# Editing an antibody Fv against a Rhizobium DUF982 protein

Target, a DUF982 domain-containing protein from an unclassified Rhizobium (possibly a single domain): MDKNYWPDPVALKLPELGIRTVENTYDAAAYLMEEWPVDHGEAYDRALRMCLLSIRGKKQPATARRAFIDAANEAHIHIKLAA

Starting antibody Fv: VH: EVQLQESGPSLVKPSQTLSLTCSVTGDSITLEFWSWIRKFPGNKLEYMGYILGDIGTVYHPSLKSRISITRDTSKNQYYLQLNSVTTEDTATYYCASMPGEVWGAGTTVTVSS VL: DIVLTQSPATLSVTPGDSVSLSCRASQSVDDDLHWYQQKSHESPRLLIKYASERLSGIPSRFSGSGSGTDFTLSINSVETEDFGMYFCQQAYTSNQTFGGGTKLEIK

Predicted starting complex, target first:
Amino acid sequence: MDKNYWPDPVALKLPELGIRTVENTYDAAAYLMEEWPVDHGEAYDRALRMCLLSIRGKKQPATARRAFIDAANEAHIHIKLAA
Amino acid sequence: EVQLQESGPSLVKPSQTLSLTCSVTGDSITLEFWSWIRKFPGNKLEYMGYILGDIGTVYHPSLKSRISITRDTSKNQYYLQLNSVTTEDTATYYCASMPGEVWGAGTTVTVSS
Amino acid sequence: DIVLTQSPATLSVTPGDSVSLSCRASQSVDDDLHWYQQKSHESPRLLIKYASERLSGIPSRFSGSGSGTDFTLSINSVETEDFGMYFCQQAYTSNQTFGGGTKLEIK
């Protein structure tokens, strides 16, 4: 089991890519670096920081997941959490 | 193990640009967070900003108009540039990891005429 | 900016005493709070990361607790090598900040 796995995945509705399910911190970091709107704010900066620190074993995956959700909210990206 | 070492001038005149180098050994600077932090006389620490390898930088808002943090991946070095210095920029300057598990030895910079 | 208020500013103790150092944040920083020791003529040394995680090689007499706005660094049975400055740092926001420090000195 990858320690960067998210037991409760996050689904995003991205403008160009459609619906994507994020199940781990590696994918979250990739979306932040490669597929995020260019107008970045504080929540984006924190999410990227938390994700990369978590990947290096310096922060818990749950913290990265929470920061990623906050970044999506800041960017006005629709989120669907598992019910 | 990762080691950091600051280098640069110890004396800079007011209105000039302060330029410092952080040399990193034992790890690649790619996809790591590297910080610049300074300590003023009187034991006050200020977080100046960080660089995230190839991705970007984040700066302290009060410094944003005159600070630049850059890198050279071929030399495995990060740089601090602080423009238009005054005597209030006199401090010991450190480079450090994030979190600050590794620090350079620090370099004391005096801004004086 | 998130202001970190450390108290007391100075703590005079005898080796063997147990002490607690306080760091209070002006708003929640979750657990993104780190503790450093800095002795004269040395670089800062990270003791505790993320409020309570002691780094490898740090003596077990050091411990950290708290979350949100109120944080404590505890030193059980202070040793002579523990005297020096102690700083807290929040890394919750991109504009990271340090506390003003507590000086631990021999009485």

The site was mostly helical. Target Met33, Leu48, Leu52 and Leu53 offered a hydrophobic patch, Glu42 and Asp45 an acidic edge, and Arg46, Arg49, Arg56 and the loop residues Lys58 and Lys59 positive charge.

Binder residues are labelled heavy or light and numbered sequentially along each chain, without an antibody numbering scheme. All structures and outcomes came from comparing predicted interfaces, and none was measured. Each variant was compared with the parent, the best design up to that point.

## The leucine patch and its charged neighbours

Variant 1 combined heavy p.Leu52Tyr with light p.Asp31Gly, p.Asp32Ser and p.Ser94Gly, and underperformed in silico. It had no reliable pose, so only the old contacts offered clues. Heavy Leu52 had rested against target Leu48 and Leu52, both light aspartates had paired with target Lys59, and light Ser94 had hydrogen-bonded to target Glu42 and Arg49. Removing so many polar groups was plausibly costly.

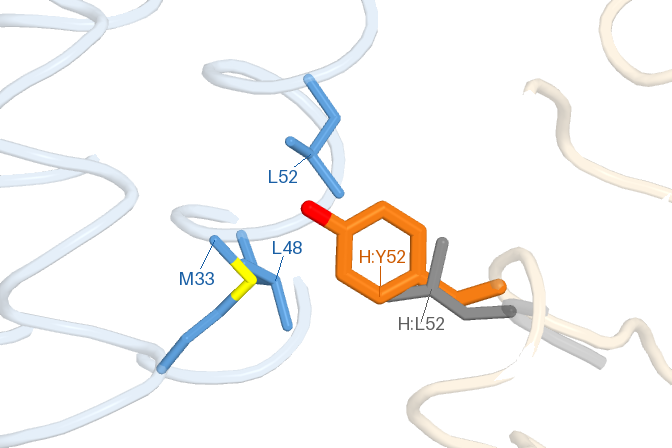
Heavy p.Leu52Tyr laid onto the parent's pose near target Met33, Leu48 and Leu52, with the old side chain gray, the new one orange and target residues blue. Each close-up shows one of several predicted models, with close polar atoms joined by dashes; the description keeps to bonds found in a majority of the models.

Variant 2 carried heavy p.Leu52Ile with light p.Asp31Arg and p.Tyr50His. Predicted affinity fell, and the pose was uncertain. Light Asp31's salt bridge to target Lys59 may have turned into repulsion, while histidine offered less surface than light Tyr50 had laid against target Lys58 and Lys59.

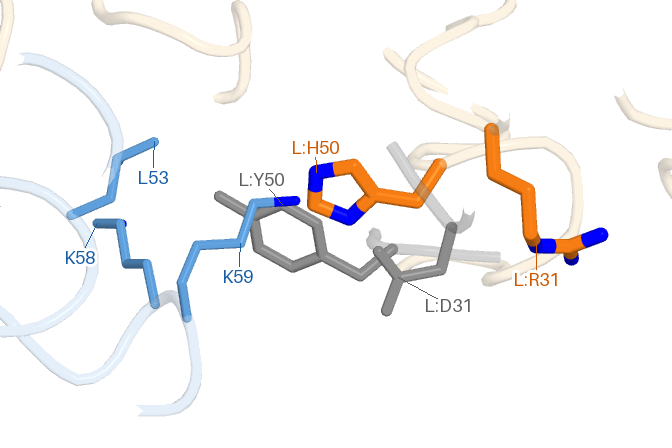
Light p.Tyr50His and p.Asp31Arg beside target Leu53, Lys58 and Lys59.

Light p.Glu53Gln, p.Thr93Ser and p.Ser94Ala made up variant 3, a predicted loss. No dependable pose emerged. Light Glu53 and Thr93 had made little or no contact, so suspicion fell on light Ser94, whose hydroxyl had engaged target Glu42 and Arg49. Alanine lacks that group.

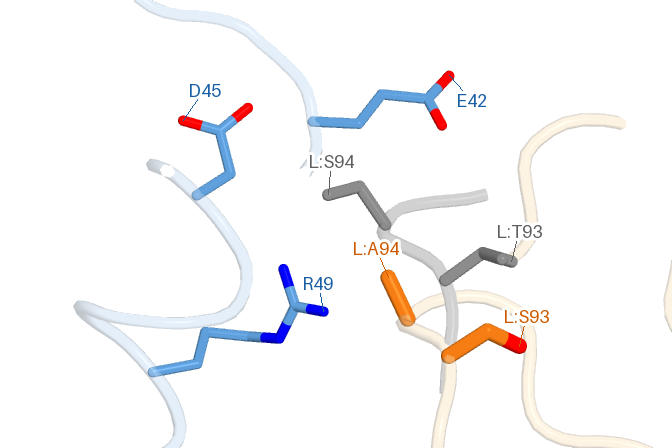
Light p.Ser94Ala and p.Thr93Ser near target Glu42, Asp45 and Arg49.

Heavy p.Phe33Ala, alone in variant 4, was predicted to weaken binding. The ring had covered target Arg49, Leu52 and Leu53. The new pose was unresolved, but a methyl group was probably too small to fill that space.

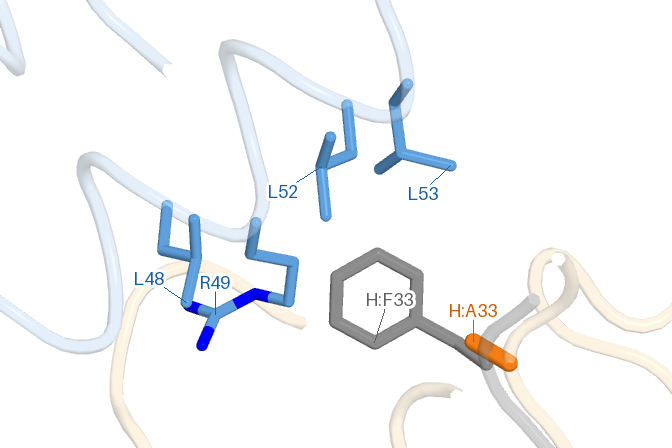
Heavy p.Phe33Ala laid onto the parent's pose by target Leu48, Arg49, Leu52 and Leu53.

## Around the target's arginines

Variant 5, with heavy p.Glu32Asp and light p.Asp30Glu and p.Tyr92Phe, left predicted affinity about unchanged, and the parent stayed. The acids had paired with target Arg56 and Arg46 respectively, and light Tyr92 had hydrogen-bonded to target Arg46 and Arg49 through its backbone. Keeping the charges and the ring may have sufficed, though the pose was too uncertain to confirm it.

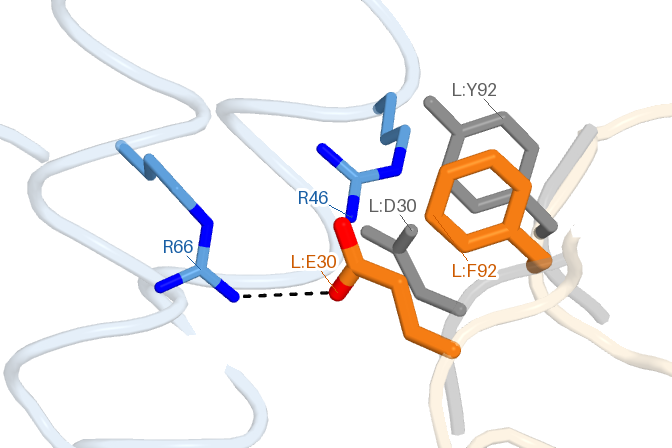
Light p.Tyr92Phe and p.Asp30Glu with target Arg46 and Arg66.

In variant 6, light p.Leu55Asn, p.Tyr92Phe and p.Ser94Ala were together expected to hurt. The complex could not be placed reliably. Light Leu55 had made no steady contact, and light Phe92 had just appeared in a neutral variant, which again pointed tentatively to the missing hydroxyl at light 94.

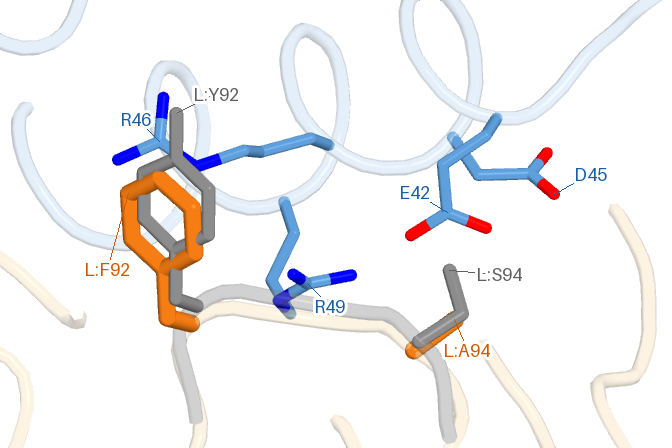
Light p.Tyr92Phe and p.Ser94Ala near target Glu42, Asp45, Arg46 and Arg49.

Variant 7 joined heavy p.Leu31Ile and p.Glu101Leu to light p.Asp32Tyr, and predicted affinity dropped. The heavy residues had only grazed the target, whereas light Asp32 had bridged target Arg46 and Lys59. With no trustworthy pose, the likeliest explanation was that a bulky, neutral ring could not replace that carboxylate.

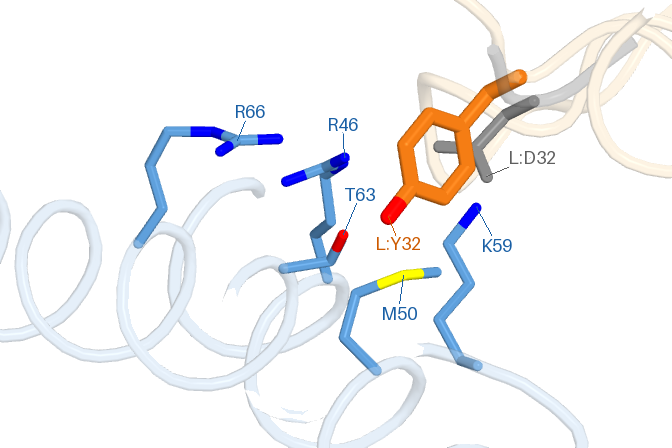
Light p.Asp32Tyr laid onto the parent's pose among target Arg46, Met50, Lys59, Thr63 and Arg66.

Heavy p.Phe33Trp with light p.Lys49Thr and p.Tyr92Phe gave variant 8, which underperformed in silico and had no clear pose. Tryptophan may have been too broad for the space heavy Phe33 had filled over the target leucines. Light Lys49 had only brushed target Lys58, but editing a framework residue could have acted indirectly.

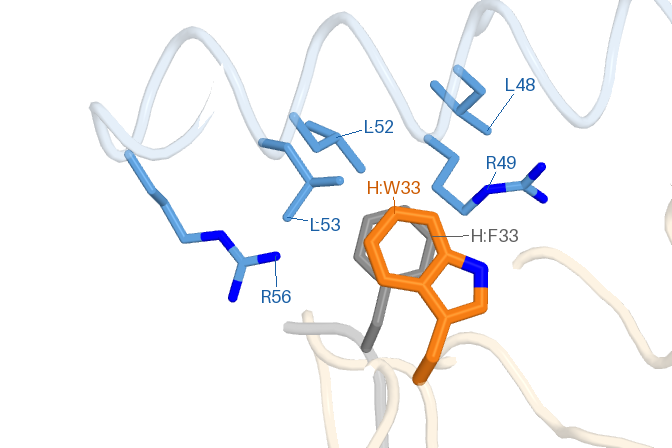
Heavy p.Phe33Trp against target Leu48, Arg49, Leu52, Leu53 and Arg56.

## The heavy-chain loops and CDR-L2

Variant 9 brought heavy p.Glu101Asp and light p.Ser52Thr and p.Glu53Gln, with essentially no predicted effect, so the parent was kept. Neither light position held the target before or after. The shorter heavy Asp101 gave up a marginal touch on target Lys58, and light Tyr50 stopped packing against that lysine, apparently at little cost.

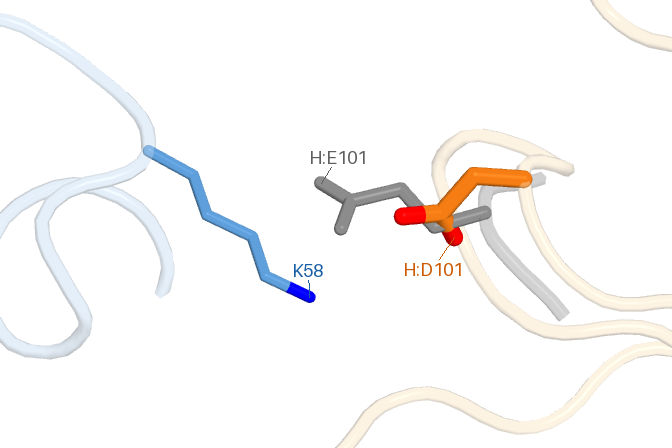
Heavy p.Glu101Asp near target Lys58.

Variant 10 carried only heavy p.Gly56Arg and produced a large predicted gain, becoming the parent. The glycine had made no steady contact. Arginine formed a salt bridge with target Asp45 and packed against target Leu48, suggesting that both its charged tip and its aliphatic stem suited this spot. Those additions seemingly outweighed a lost backbone hydrogen bond from light Ala91 to target Arg49.

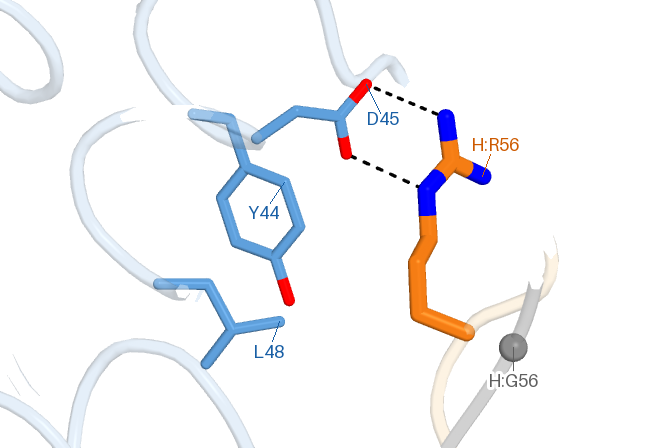
Heavy p.Gly56Arg with target Tyr44, Asp45 and Leu48.

Heavy p.Ile29Glu and p.Glu32Asp with light p.Thr93Ser, variant 11, were predicted to strengthen binding and were carried forward. Heavy Asp32 kept the salt bridge to target Arg56 without the former packing, and heavy Glu29 just reached that arginine. Light Ser93 gained a backbone hydrogen bond to target Arg49.

Nearby, heavy Leu52 shifted from target Leu48 to Arg49, heavy Ile55 met target Leu52, and heavy Val58 met target Asp45. Heavy Phe33 left target Arg49, and light Asp30 lost its bridge to target Arg46. The benefit may have come from this overall resettling.

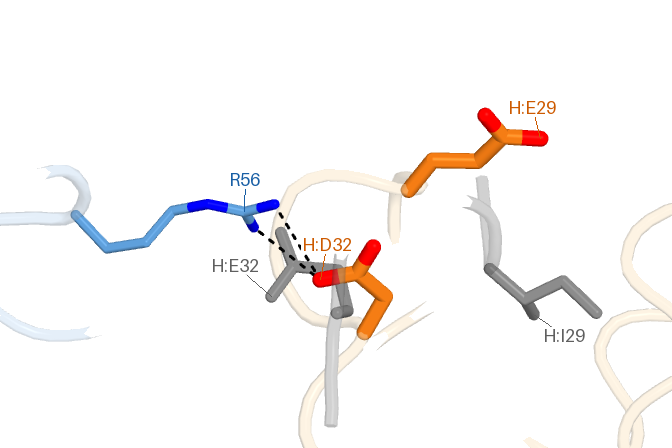
Heavy p.Glu32Asp and p.Ile29Glu beside target Arg56.

Variant 12 combined heavy p.Phe33Met with light p.Glu53Gln, p.Leu55Asp and p.Tyr92Phe. It outperformed the parent in silico and replaced it. Heavy Met33 kept the ring's contacts with target Leu52, Leu53 and Arg56 and added Arg49, perhaps because a flexible chain followed the helix surface better. Light Phe92 still lay against target Arg46 but lost the backbone bond to it, while light 53 and 55 stayed out of contact.

Heavy Glu101 gained a salt bridge to target Lys58, and heavy Met98 a backbone bond to target Arg56, as heavy Asp32 lost its bridge. No single edit could be credited.

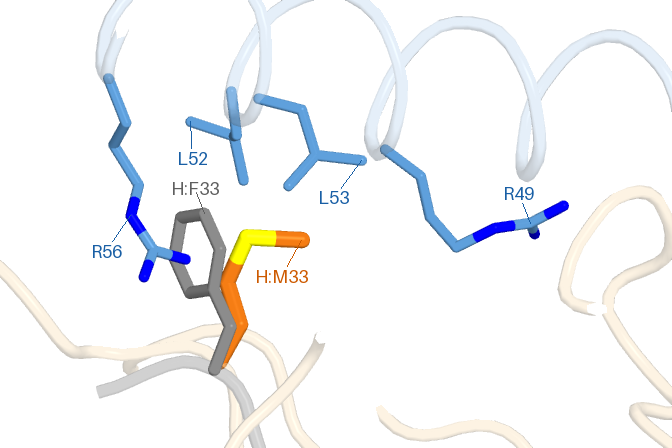
Heavy p.Phe33Met against target Arg49, Leu52, Leu53 and Arg56.

With heavy p.Glu29Leu and p.Met33Phe and light p.Gln53Glu and p.Phe92Tyr, variant 13 showed a predicted loss. The restored heavy Phe33 touched target Arg49 and Leu52 but missed Leu53 and Arg56, and the other edited positions saw no change in contacts. Heavy Asp32 regained its bridge to target Arg56, yet that did not compensate. This supported methionine at heavy 33 without isolating it.

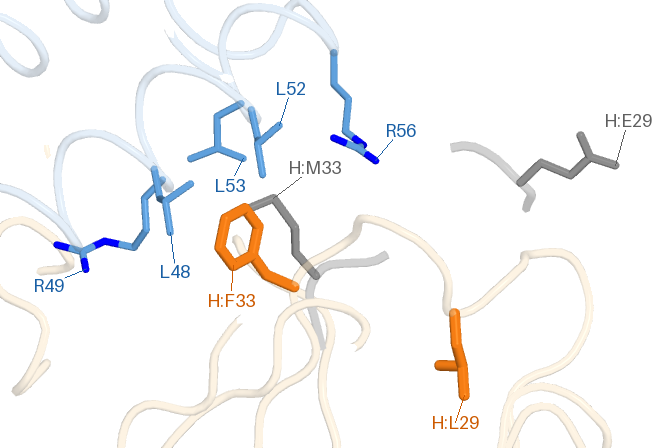
Heavy p.Met33Phe and p.Glu29Leu with target Leu48, Arg49, Leu52, Leu53 and Arg56.

## CDR-H2 and CDR-L3

Variant 14 introduced heavy p.Leu52His with light p.Phe92Tyr and p.Ser94Tyr. Predicted affinity fell sharply, and no reliable pose remained. Polar histidine was probably a poor partner for target Leu48 and Leu52, and tyrosine may have crowded target Glu42, which light Ser94 had hydrogen-bonded.

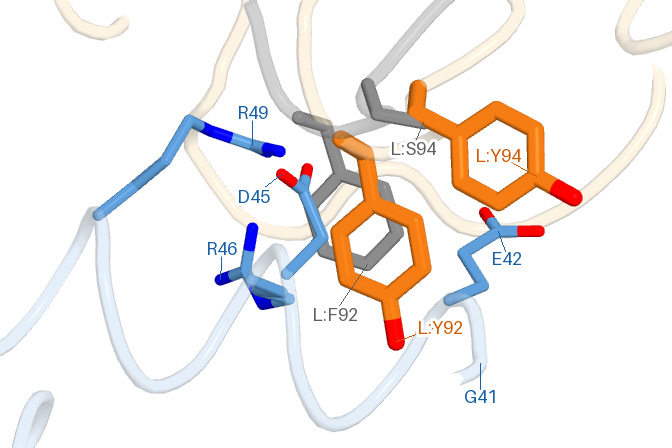
Light p.Phe92Tyr and p.Ser94Tyr near target Gly41, Glu42, Asp45, Arg46 and Arg49.

Heavy p.Thr30Leu, p.Tyr50Arg and p.Leu52Met plus light p.Asp32Ser, variant 15, were expected to hurt badly. Heavy Tyr50 had packed against and hydrogen-bonded to target Arg49, so arginine there risked placing like charges together. Serine also removed the acid serving target Arg46 and Lys59. Both explanations remained tentative because the pose was unresolved.

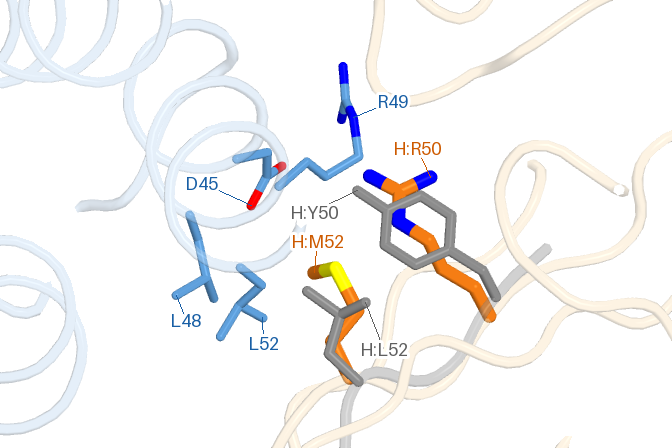
Heavy p.Leu52Met and p.Tyr50Arg by target Asp45, Leu48, Arg49 and Leu52.

Variant 16 contained heavy p.Leu52Thr, p.Ile55Pro and p.Val58Ile with light p.Ala91Ser, and was a large predicted loss. Heavy Thr52 reached target Leu52 but no longer Leu48, and heavy Pro55 lost isoleucine's contact with target Met33. There were additions, including heavy Ile58 against target Asp45, heavy Asp54 against target Met33 and a backbone bond from light Ser91 to target Arg49. Thinner hydrophobic coverage, and perhaps proline's constraint on the loop, seemed to matter more.

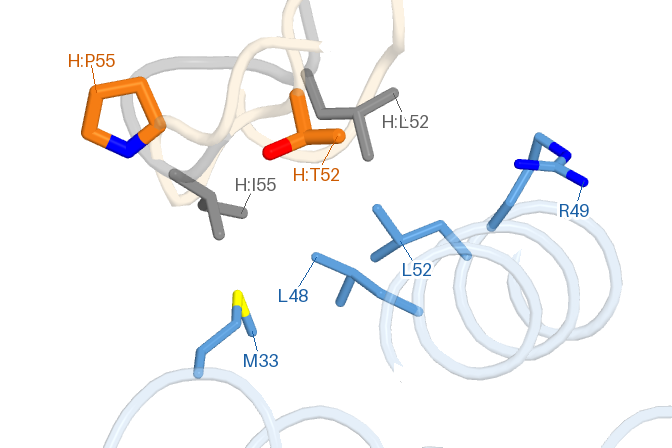
Heavy p.Leu52Thr and p.Ile55Pro near target Met33, Leu48, Arg49 and Leu52.

Light p.Tyr50Met, p.Phe92Trp and p.Ser94Arg formed variant 17. Predicted affinity rose, and it became the parent. Where serine had bonded only to target Glu42, light Arg94 formed salt bridges with target Glu42 and Asp45 and hydrogen-bonded to the backbone of Gly41. Light Trp92 kept the packing on target Arg46 and restored a backbone bond to it.

Light Met50 touched target Lys59 but not Lys58, which heavy Pro99 now contacted. Light Asp30 and Asp31 lost bridges to target Arg46 and Lys59 respectively, and heavy Met33 left target Arg49. Better charge matching at the acidic edge was a plausible cause of the gain, though it was not tested alone.

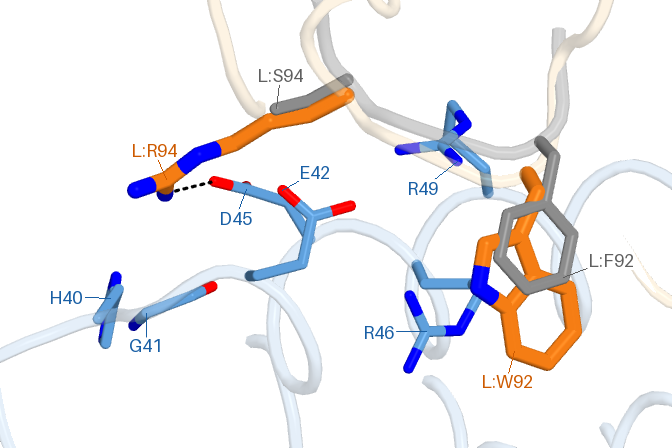
Light p.Ser94Arg and p.Phe92Trp with target His40, Gly41, Glu42, Asp45, Arg46 and Arg49.

Variant 18 combined heavy p.Leu31Trp and p.Tyr50Trp with light p.Ala91His and p.Arg94Phe, and underperformed severely in silico. It yielded no dependable pose. Phenylalanine could not reproduce light Arg94's salt bridges, and larger rings at heavy 50 and light 91 may have crowded target Arg49, to which both positions had hydrogen-bonded.

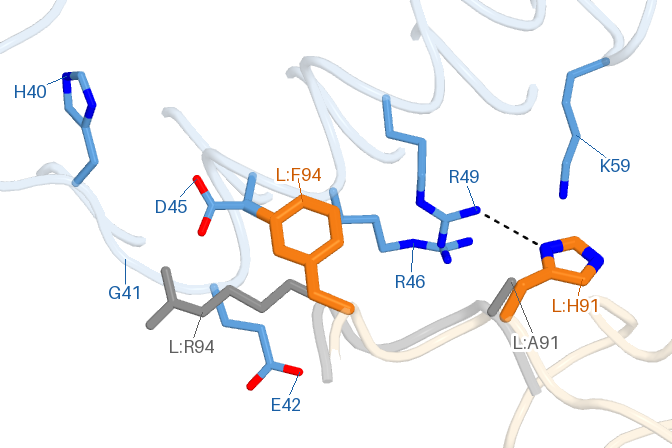
Light p.Arg94Phe and p.Ala91His near target His40, Gly41, Glu42, Asp45, Arg46, Arg49 and Lys59.

## The interface as a whole

Variant 17 was the best overall, with a confidently modelled interface and a large predicted gain over the start. It carried heavy p.Ile29Glu, p.Glu32Asp, p.Phe33Met and p.Gly56Arg, and light p.Tyr50Met, p.Glu53Gln, p.Leu55Asp, p.Tyr92Trp, p.Thr93Ser and p.Ser94Arg.

Its sequence: VH: EVQLQESGPSLVKPSQTLSLTCSVTGDSETLDMWSWIRKFPGNKLEYMGYILGDIRTVYHPSLKSRISITRDTSKNQYYLQLNSVTTEDTATYYCASMPGEVWGAGTTVTVSS VL: DIVLTQSPATLSVTPGDSVSLSCRASQSVDDDLHWYQQKSHESPRLLIKMASQRDSGIPSRFSGSGSGTDFTLSINSVETEDFGMYFCQQAWSRNQTFGGGTKLEIK

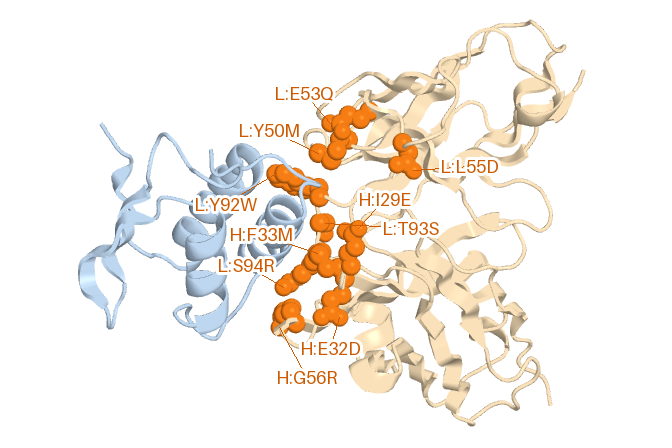
The whole final complex, with the target pale blue, the binder pale orange and side chains that differ from the start as orange spheres.

The predictions favored long, positive side chains facing the target's acidic edge: arginine at heavy 56 for Asp45, the only gain traced to a single edit, and at light 94 for Glu42 and Asp45. Over the hydrophobic patch they favored heavy Met33, Leu52 and Ile55. Target Arg49 was best served by heavy Tyr50, heavy Met98 and the backbone of light 91 and 92, with an aromatic ring at light 92 against target Arg46. Acids at light 30, light 32 and heavy 101 met target Arg66, Lys59 and Lys58 respectively.

The predictions argued against alanine or tryptophan at heavy 33, replacing heavy Leu52 or Tyr50, proline at heavy 55, removing the charge of light Asp32, and glycine, alanine or aromatics at light 94. Apart from alanine at heavy 33, these warnings came from combined edits, so each was less certain individually.